Side-chain replacements in a nanobody against a Microvirga TonB domain

The target is a TonB C-terminal domain-containing protein from Microvirga.

Target sequence: MFVLMGAIPAQALSKSEKTALVGILVAQIARCYSPAPGQTEAAIIKLHLERNGSVADLQVLEPQPNSETNQAVIQAAERAIRRCAHFEIPAKFGASYDLWKRVTIQLGR

Starting nanobody, numbered sequentially along the chain: DVQLVESGGGLVQPGGSLRLSCAASESIAGIPLMAWYRQGPGEQRELVAVISSKGVRFYADSVKGRFTISRDNAKNMVYLLMSNLRPEDTAVYYCNRLLGEPWGQGTQVTVSS

Modelled complex:
């Protein structure tokens, strides 16, 4: 008796499921993030995640590193991501990886 | 149950700005994730923005760079500053805790020339 193996198609997420996924990501980042002392500016970061939830790449889009204050903001964002280096993504979202492989998050302010 | 009252909506031309407010009847300081949602005509309610109690924010792709969510835990207020508005932003806007119920009445935003 042969078991047929079918391809699993990419799965569209309902609006409620997308909201839950955003919540999972934001909550995990919030546990690791501490703003720089005296921070008045936000950091905008782009995360590239692997399918297993590990951080493949971090890009700080704002601010530019053109002052000591901005450099501290950037360093706080980088520390948060290094501490959170791996995000736990429930297996049910695996088929929707294209939706969460790249995420833009604002930290601080 | 926390009661939520949205306000600040209105009729605005494309490119215009509005600031929405959400007044909560009880403290929101202990609520980790607050959000704005919107519902266009004939559509399901959709997430617009999220803010954590520690200032971590997420925005839907359609509003990035144009909308800013904020919260004032001391005043039990959540805000949505909307700029460079487009006709497709026309919707009833609601605030709530993430995945929360019940809903307030919302505030209508209409972007039309």
């Amino acid at each position: 008796m042969f078991v047929l193996m079918g391809a699993i198609p990419a799965q569209a997420l309902s609006k409620s499921e997308k909201t839950a996924l955003v919540g999972i990501l934001v909550a995990q980042i919030a546990r690791c993030y501490s703003p720089a002392p005296g921070q008045t500016e936000a950091a905008i970061i782009k995360l590239h995640l692997e399918r297993n939830g590990s951080v493949a790449d971090l890009q700080v889009l704002e601010p530019q590193p053109n002052s000591e204050t901005n450099q501290a903001v950037i360093q706080a964002a980088e520390r948060a991501i290094r501490r959170c280096a791996h995000f736990e993504i429930p297996a049910k979202f695996g088929a929707s990886y294209d939706l969460w492989k790249r995420v833009t998050i604002q930290l601080g302010r | 149950d926390v009661q939520l009252v949205e306000s600040g909506g209105g009729l605005v031309q494309p490119g215009g700005s509005l600031r929405l407010s959400c007044a909560a009847s009880e403290s929101i300081a202990g609520i980790p994730l607050m959000a704005w949602y919107r519902q266009g005509p004939g559509e399901q309610r959709e997430l617009v923005a999220v803010i954590s109690s520690k200032g971590v924010r997420f925005y839907a792709d359609s509003v990035k760079g144009r909308f800013t969510i904020s919260r004032d835990n001391a005043k039990n207020m959540v805000y949505l500053l909307m700029s460079n508005l487009r006709p497709e932003d026309t919707a009833v806007y609601y605030c709530n805790r993430l995945l929360g119920e019940p809903w307030g009445q919302g505030t209508q935003v209409t972007v039309s020339s």

All structures and effects described here are computational predictions, and real binding may differ.

1. F58L replaces a CDR2 phenylalanine that rests against V22 in a target helix and I105 in a target strand. Predicted recognition of the target is poorer than in the incumbent, the best design so far, which at this point is the starting nanobody. Leucine keeps target V22 and gains V26 but loses I105. The aromatic ring probably bridges helix and strand in a way the smaller side chain cannot.

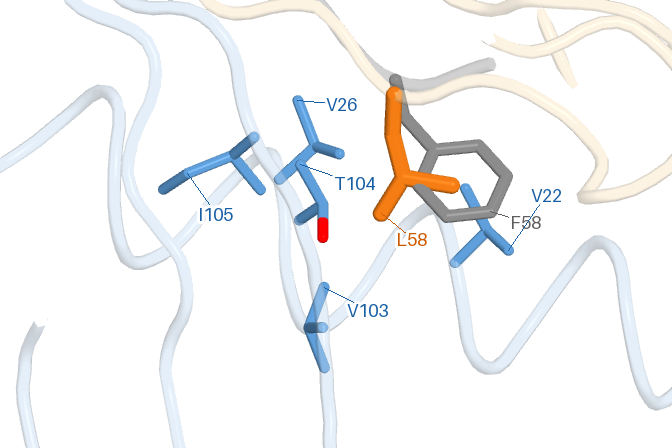
F58L with target V22, V26 and I105, showing the old side chain in gray, the new one in orange and target residues in blue. In every panel, a dashed line is a polar contact in that particular model; a bond that most other predictions lack is treated as absent in the text.

2. V56R changes a CDR2 valine nestled among target V26, I29, A30, Y33 and L107. The predicted binding comparison gives a large advantage to the incumbent. The variant has no reliable placement on the target, so its contacts cannot be read. A long, charged side chain is likely a poor occupant for this mostly hydrophobic pocket.

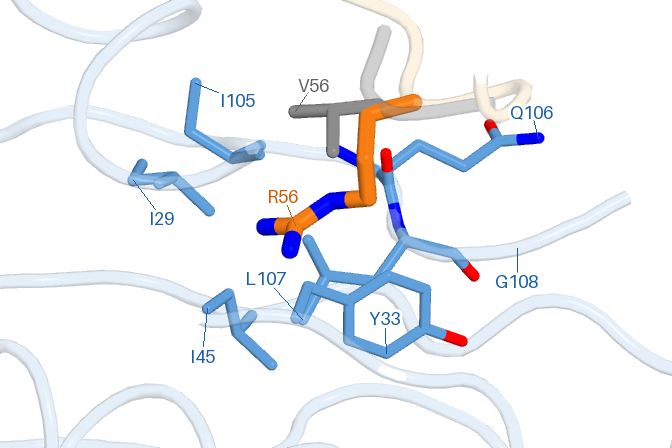
V56R, overlaid on the incumbent's pose, with target I29, Y33 and L107.

3. F58I puts isoleucine in place of the ring that touches target V22 and I105. This replacement is predicted to be highly unfavorable to binding, and the arrangement of the complex becomes uncertain. Like leucine, isoleucine lacks the ring's reach, and its branch next to the backbone may make the fit more awkward still.

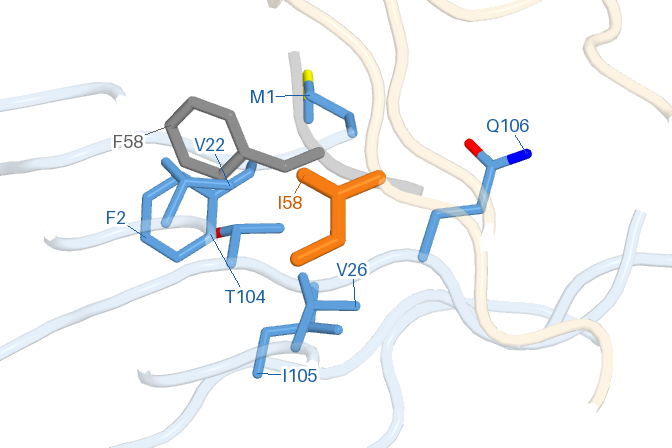
F58I with target V22, V26 and I105.

4. L33F enlarges a CDR1 leucine that lies against G23 and V26 on the target helix. Modelled binding moves sharply downward from the incumbent, and no dependable pose emerges. Glycine lets a neighboring side chain come close to the helix backbone, and leucine may suit that shallow space better than a rigid ring does.

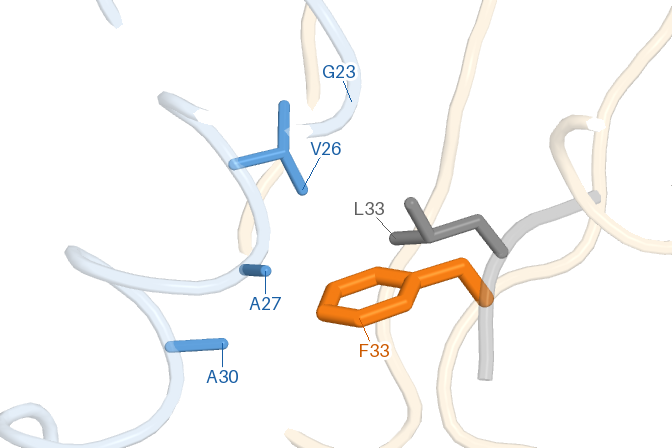
L33F with target G23, V26 and A27.

5. V56M offers a flexible, nonpolar side chain to the pocket where valine meets target V26, I29, A30, Y33 and L107. The predicted affinity declines steeply, leaving the binder's position unresolved. Since methionine is uncharged, this suggests that size and shape matter here as well as hydrophobicity.

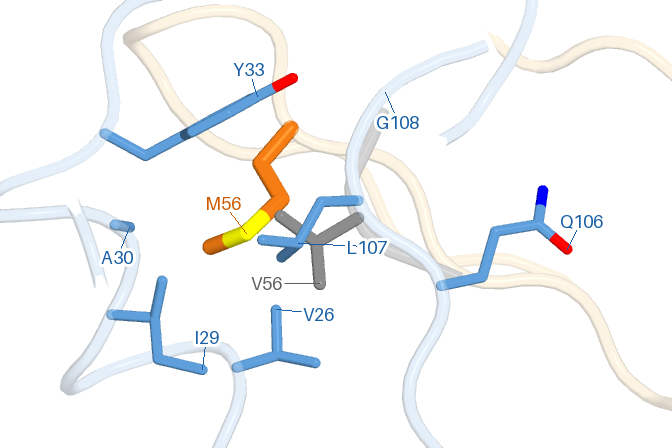
V56M with target V26, I29, A30, Y33 and L107.

6. L33W brings tryptophan to the CDR1 position where leucine touches target G23 and V26. The binder's expected hold on the target loosens greatly, and the model cannot settle on a bound arrangement. As with phenylalanine, aromatic bulk seems hard to accommodate so near the helix.

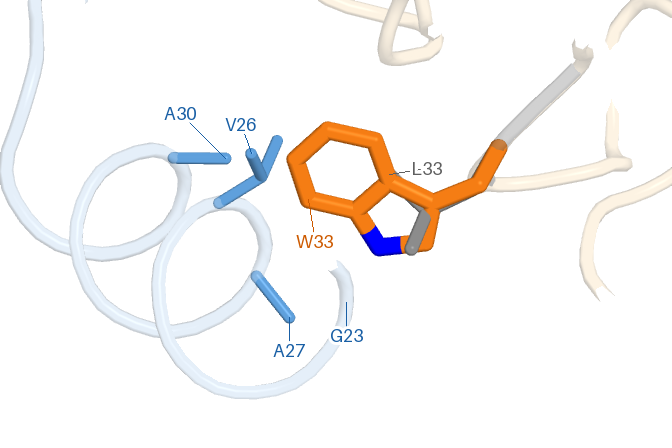
L33W, overlaid on the incumbent's pose, with target G23, V26 and A27.

7. S52K lengthens a CDR2 serine that only grazes target V26 and A30. Computed recognition is far poorer than in the incumbent, with no trustworthy pose to inspect. One possible reason is that lysine brings a positive charge to a nonpolar patch that offers it no partner.

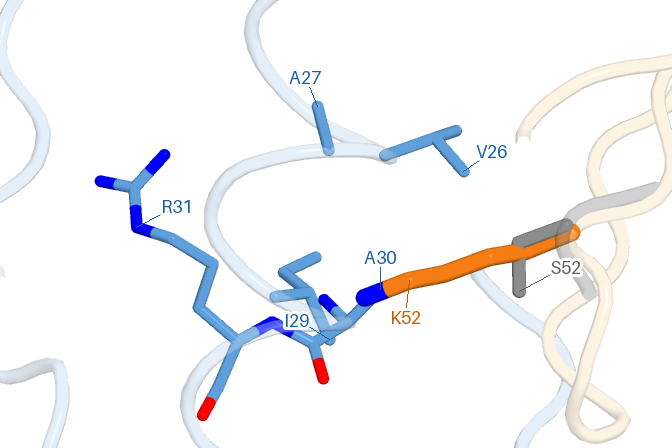
S52K, overlaid on the incumbent's pose, with target V26, A30 and R31.

8. V56Y substitutes tyrosine for the valine enclosed by target V26, I29, A30, Y33 and L107. In predicted binding, the incumbent wins by a wide margin. The variant's placement is uncertain, plausibly because the ring is too large for the pocket and would push CDR2 away from the target.

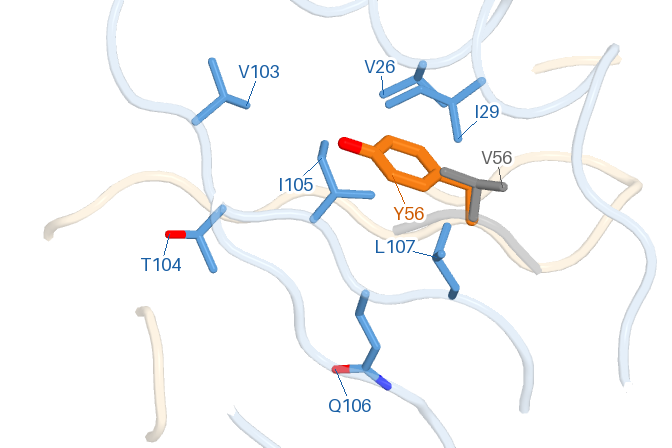
V56Y, overlaid on the incumbent's pose, with target V26, I29 and L107.

9. V50Y alters another CDR2 valine, this one in contact with target V22. The model finds the replacement strongly unfavorable to binding and yields no convincing complex. Binder L47 and F58 also lean on target V22, so there may be little room for an added ring.

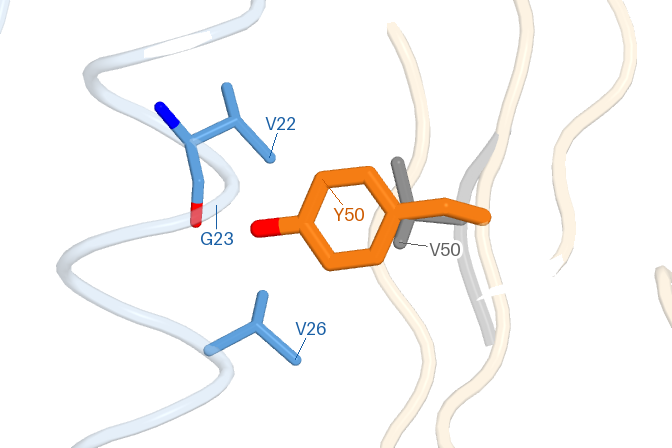
V50Y, overlaid on the incumbent's pose, with target V22, G23 and V26.

10. R57D reverses a charge in CDR2. The arginine lies against target Q106 and R109, pairs its backbone with that of Q106, and hydrogen-bonds to the backbone of G108 and R109. Predicted binding falls far below the incumbent's, and the pose is no longer well defined. Aspartate is short and cannot donate side-chain hydrogen bonds, so it probably cannot engage the target's backbone carbonyls as a long, basic residue can.

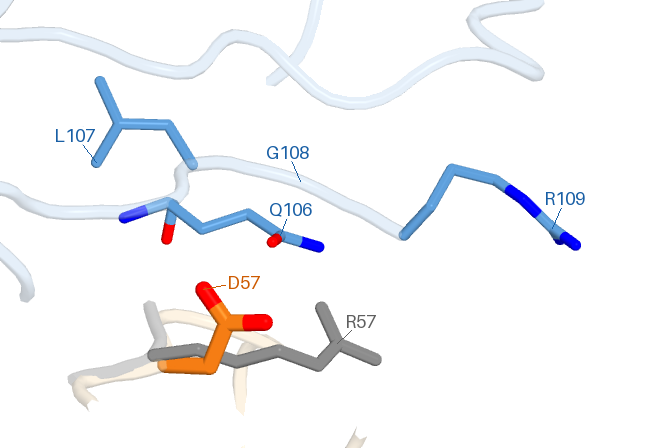
R57D, overlaid on the incumbent's pose, with target Q106, G108 and R109.

11. R57K keeps the positive charge while changing the group that reaches toward target Q106, G108 and R109. The predicted affinity improves, and this variant becomes the incumbent. Lysine retains the packing and backbone pairing with target Q106 and a hydrogen bond to the R109 backbone, but gives up the bond to G108 and the packing against R109. Binder K54 also comes to rest on target A30. The slimmer side chain may let CDR2 settle more comfortably, though the contacts alone do not establish why it does better.

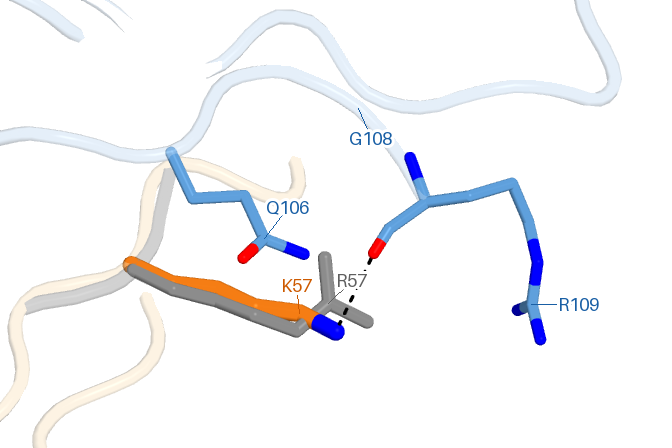
R57K with target Q106, G108 and R109.

12. V56I, made in the incumbent carrying K57, adds a single methylene group to the valine among target V26, I29, A30, Y33 and L107. The modelled hold on the target loosens drastically, and no credible pose remains. Even this conservative enlargement is rejected, which suggests that valine already fills the pocket.

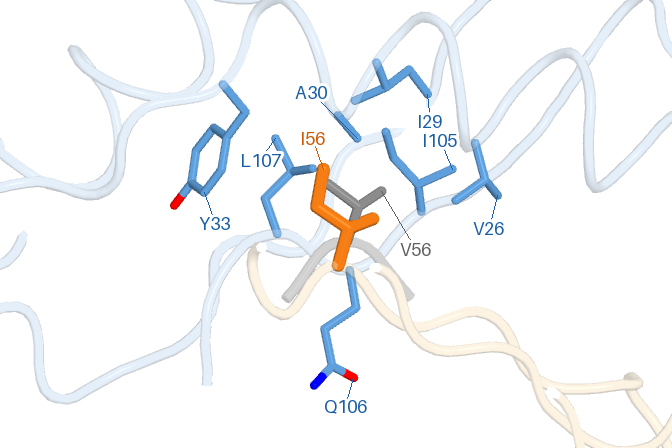
V56I with target V26, I29, A30, Y33 and L107.

13. S52H places histidine where serine makes only glancing contact with target V26 and A30. Predicted recognition is improved over the incumbent, and H52 is carried forward alongside K57. The histidine now packs against both target residues. A compact, largely neutral ring probably fills space that serine leaves empty, without the length and full charge of lysine.

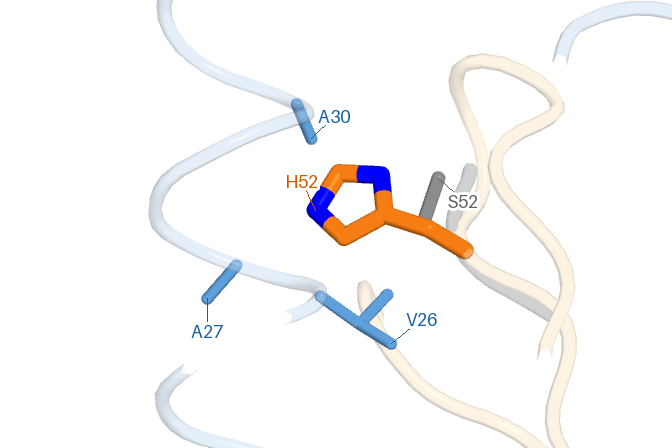
S52H with target V26, A27 and A30.

14. L99K changes a CDR3 leucine that touches target S16, T19 and A20 in the incumbent. The predicted binding comparison is essentially a tie, so L99 stays. Lysine loses target S16 but still lies against T19 and A20. Its hydrocarbon stem can presumably stand in for leucine while the charged tip reaches solvent.

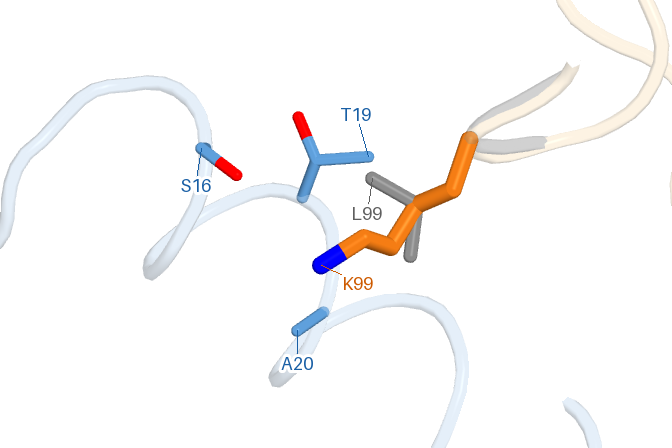
L99K with target S16, T19 and A20.

15. F58L is now tested with H52 and K57 present, again removing the ring that contacts target V22 and I105. The replacement is predicted to be unfavorable to binding, and the incumbent stands. Leucine once more trades target I105 for V26, while binder K54 gains a hydrogen bond to the target A30 backbone. That bond apparently does not make up for losing the ring's contact with the strand.

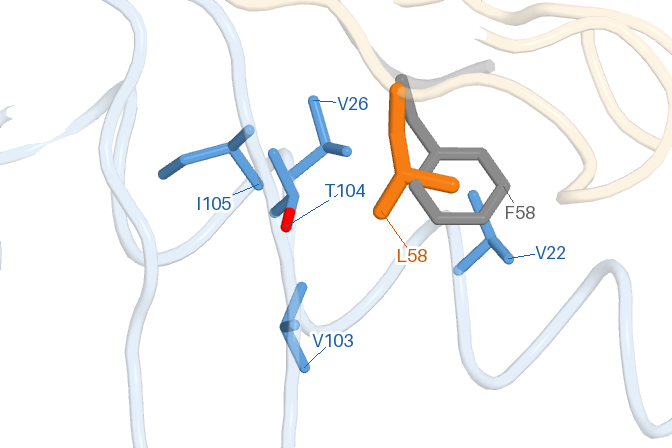
F58L with target V22, V26 and I105.

16. L33F is likewise tested with H52 and K57 present, replacing the leucine against target G23 and V26. Computed binding moves downward from the incumbent, though less severely than in the earlier comparison. This time the ring has a defined position, touching target G23, V26 and also A27. The added contact does not explain the decline, which may reflect a strained fit against the helix.

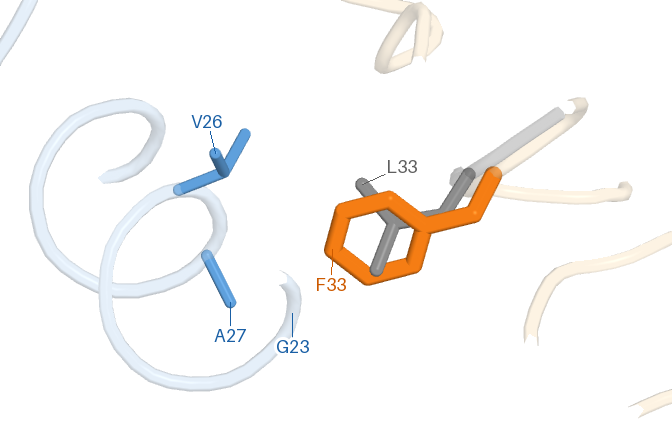
L33F with target G23, V26 and A27.

The best design overall carries R57K and S52H. It is predicted to bind better than the starting nanobody, and its interface is modelled with confidence.

Final sequence: DVQLVESGGGLVQPGGSLRLSCAASESIAGIPLMAWYRQGPGEQRELVAVIHSKGVKFYADSVKGRFTISRDNAKNMVYLLMSNLRPEDTAVYYCNRLLGEPWGQGTQVTVSS

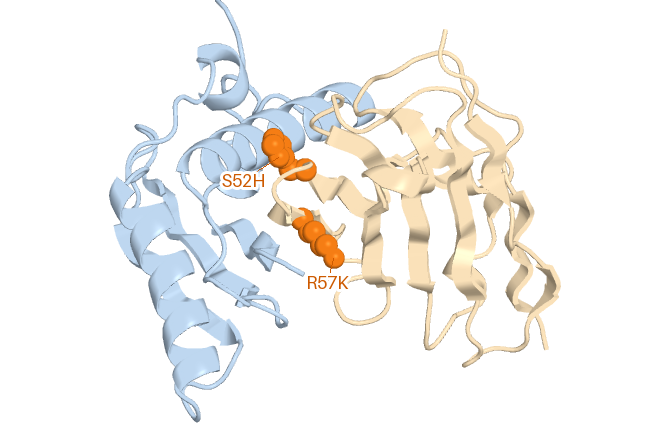
The whole final complex, with the target in pale blue, the binder in pale orange and the side chains changed by S52H and R57K as orange spheres.

For this target, the predictions favor a closely fitted, mostly nonpolar surface against the helix, with CDR2 also pairing along the target backbone at Q106 and G108. Binder position 56 is best left as valine in the pocket formed by target V26, I29, A30, Y33 and L107. Position 58 prefers phenylalanine, spanning target V22 and I105, while leucine at 33 and valine at 50 suit the helix face. Position 52 has room for histidine against target V26 and A30. Position 57 favors a long, basic side chain, with lysine ahead of arginine, and position 99 accepts either leucine or lysine. The binder's framework adds a salt bridge from E46 to target K15 and packing from L47 on target T19 and V22, although neither position is varied here.

The predictions argue against anything larger than valine at binder position 56, aromatic bulk at 33 or 50, leucine or isoleucine at 58, lysine at 52 and aspartate at 57. They favor adding volume where contact is loose and preserving shape where the fit is already close.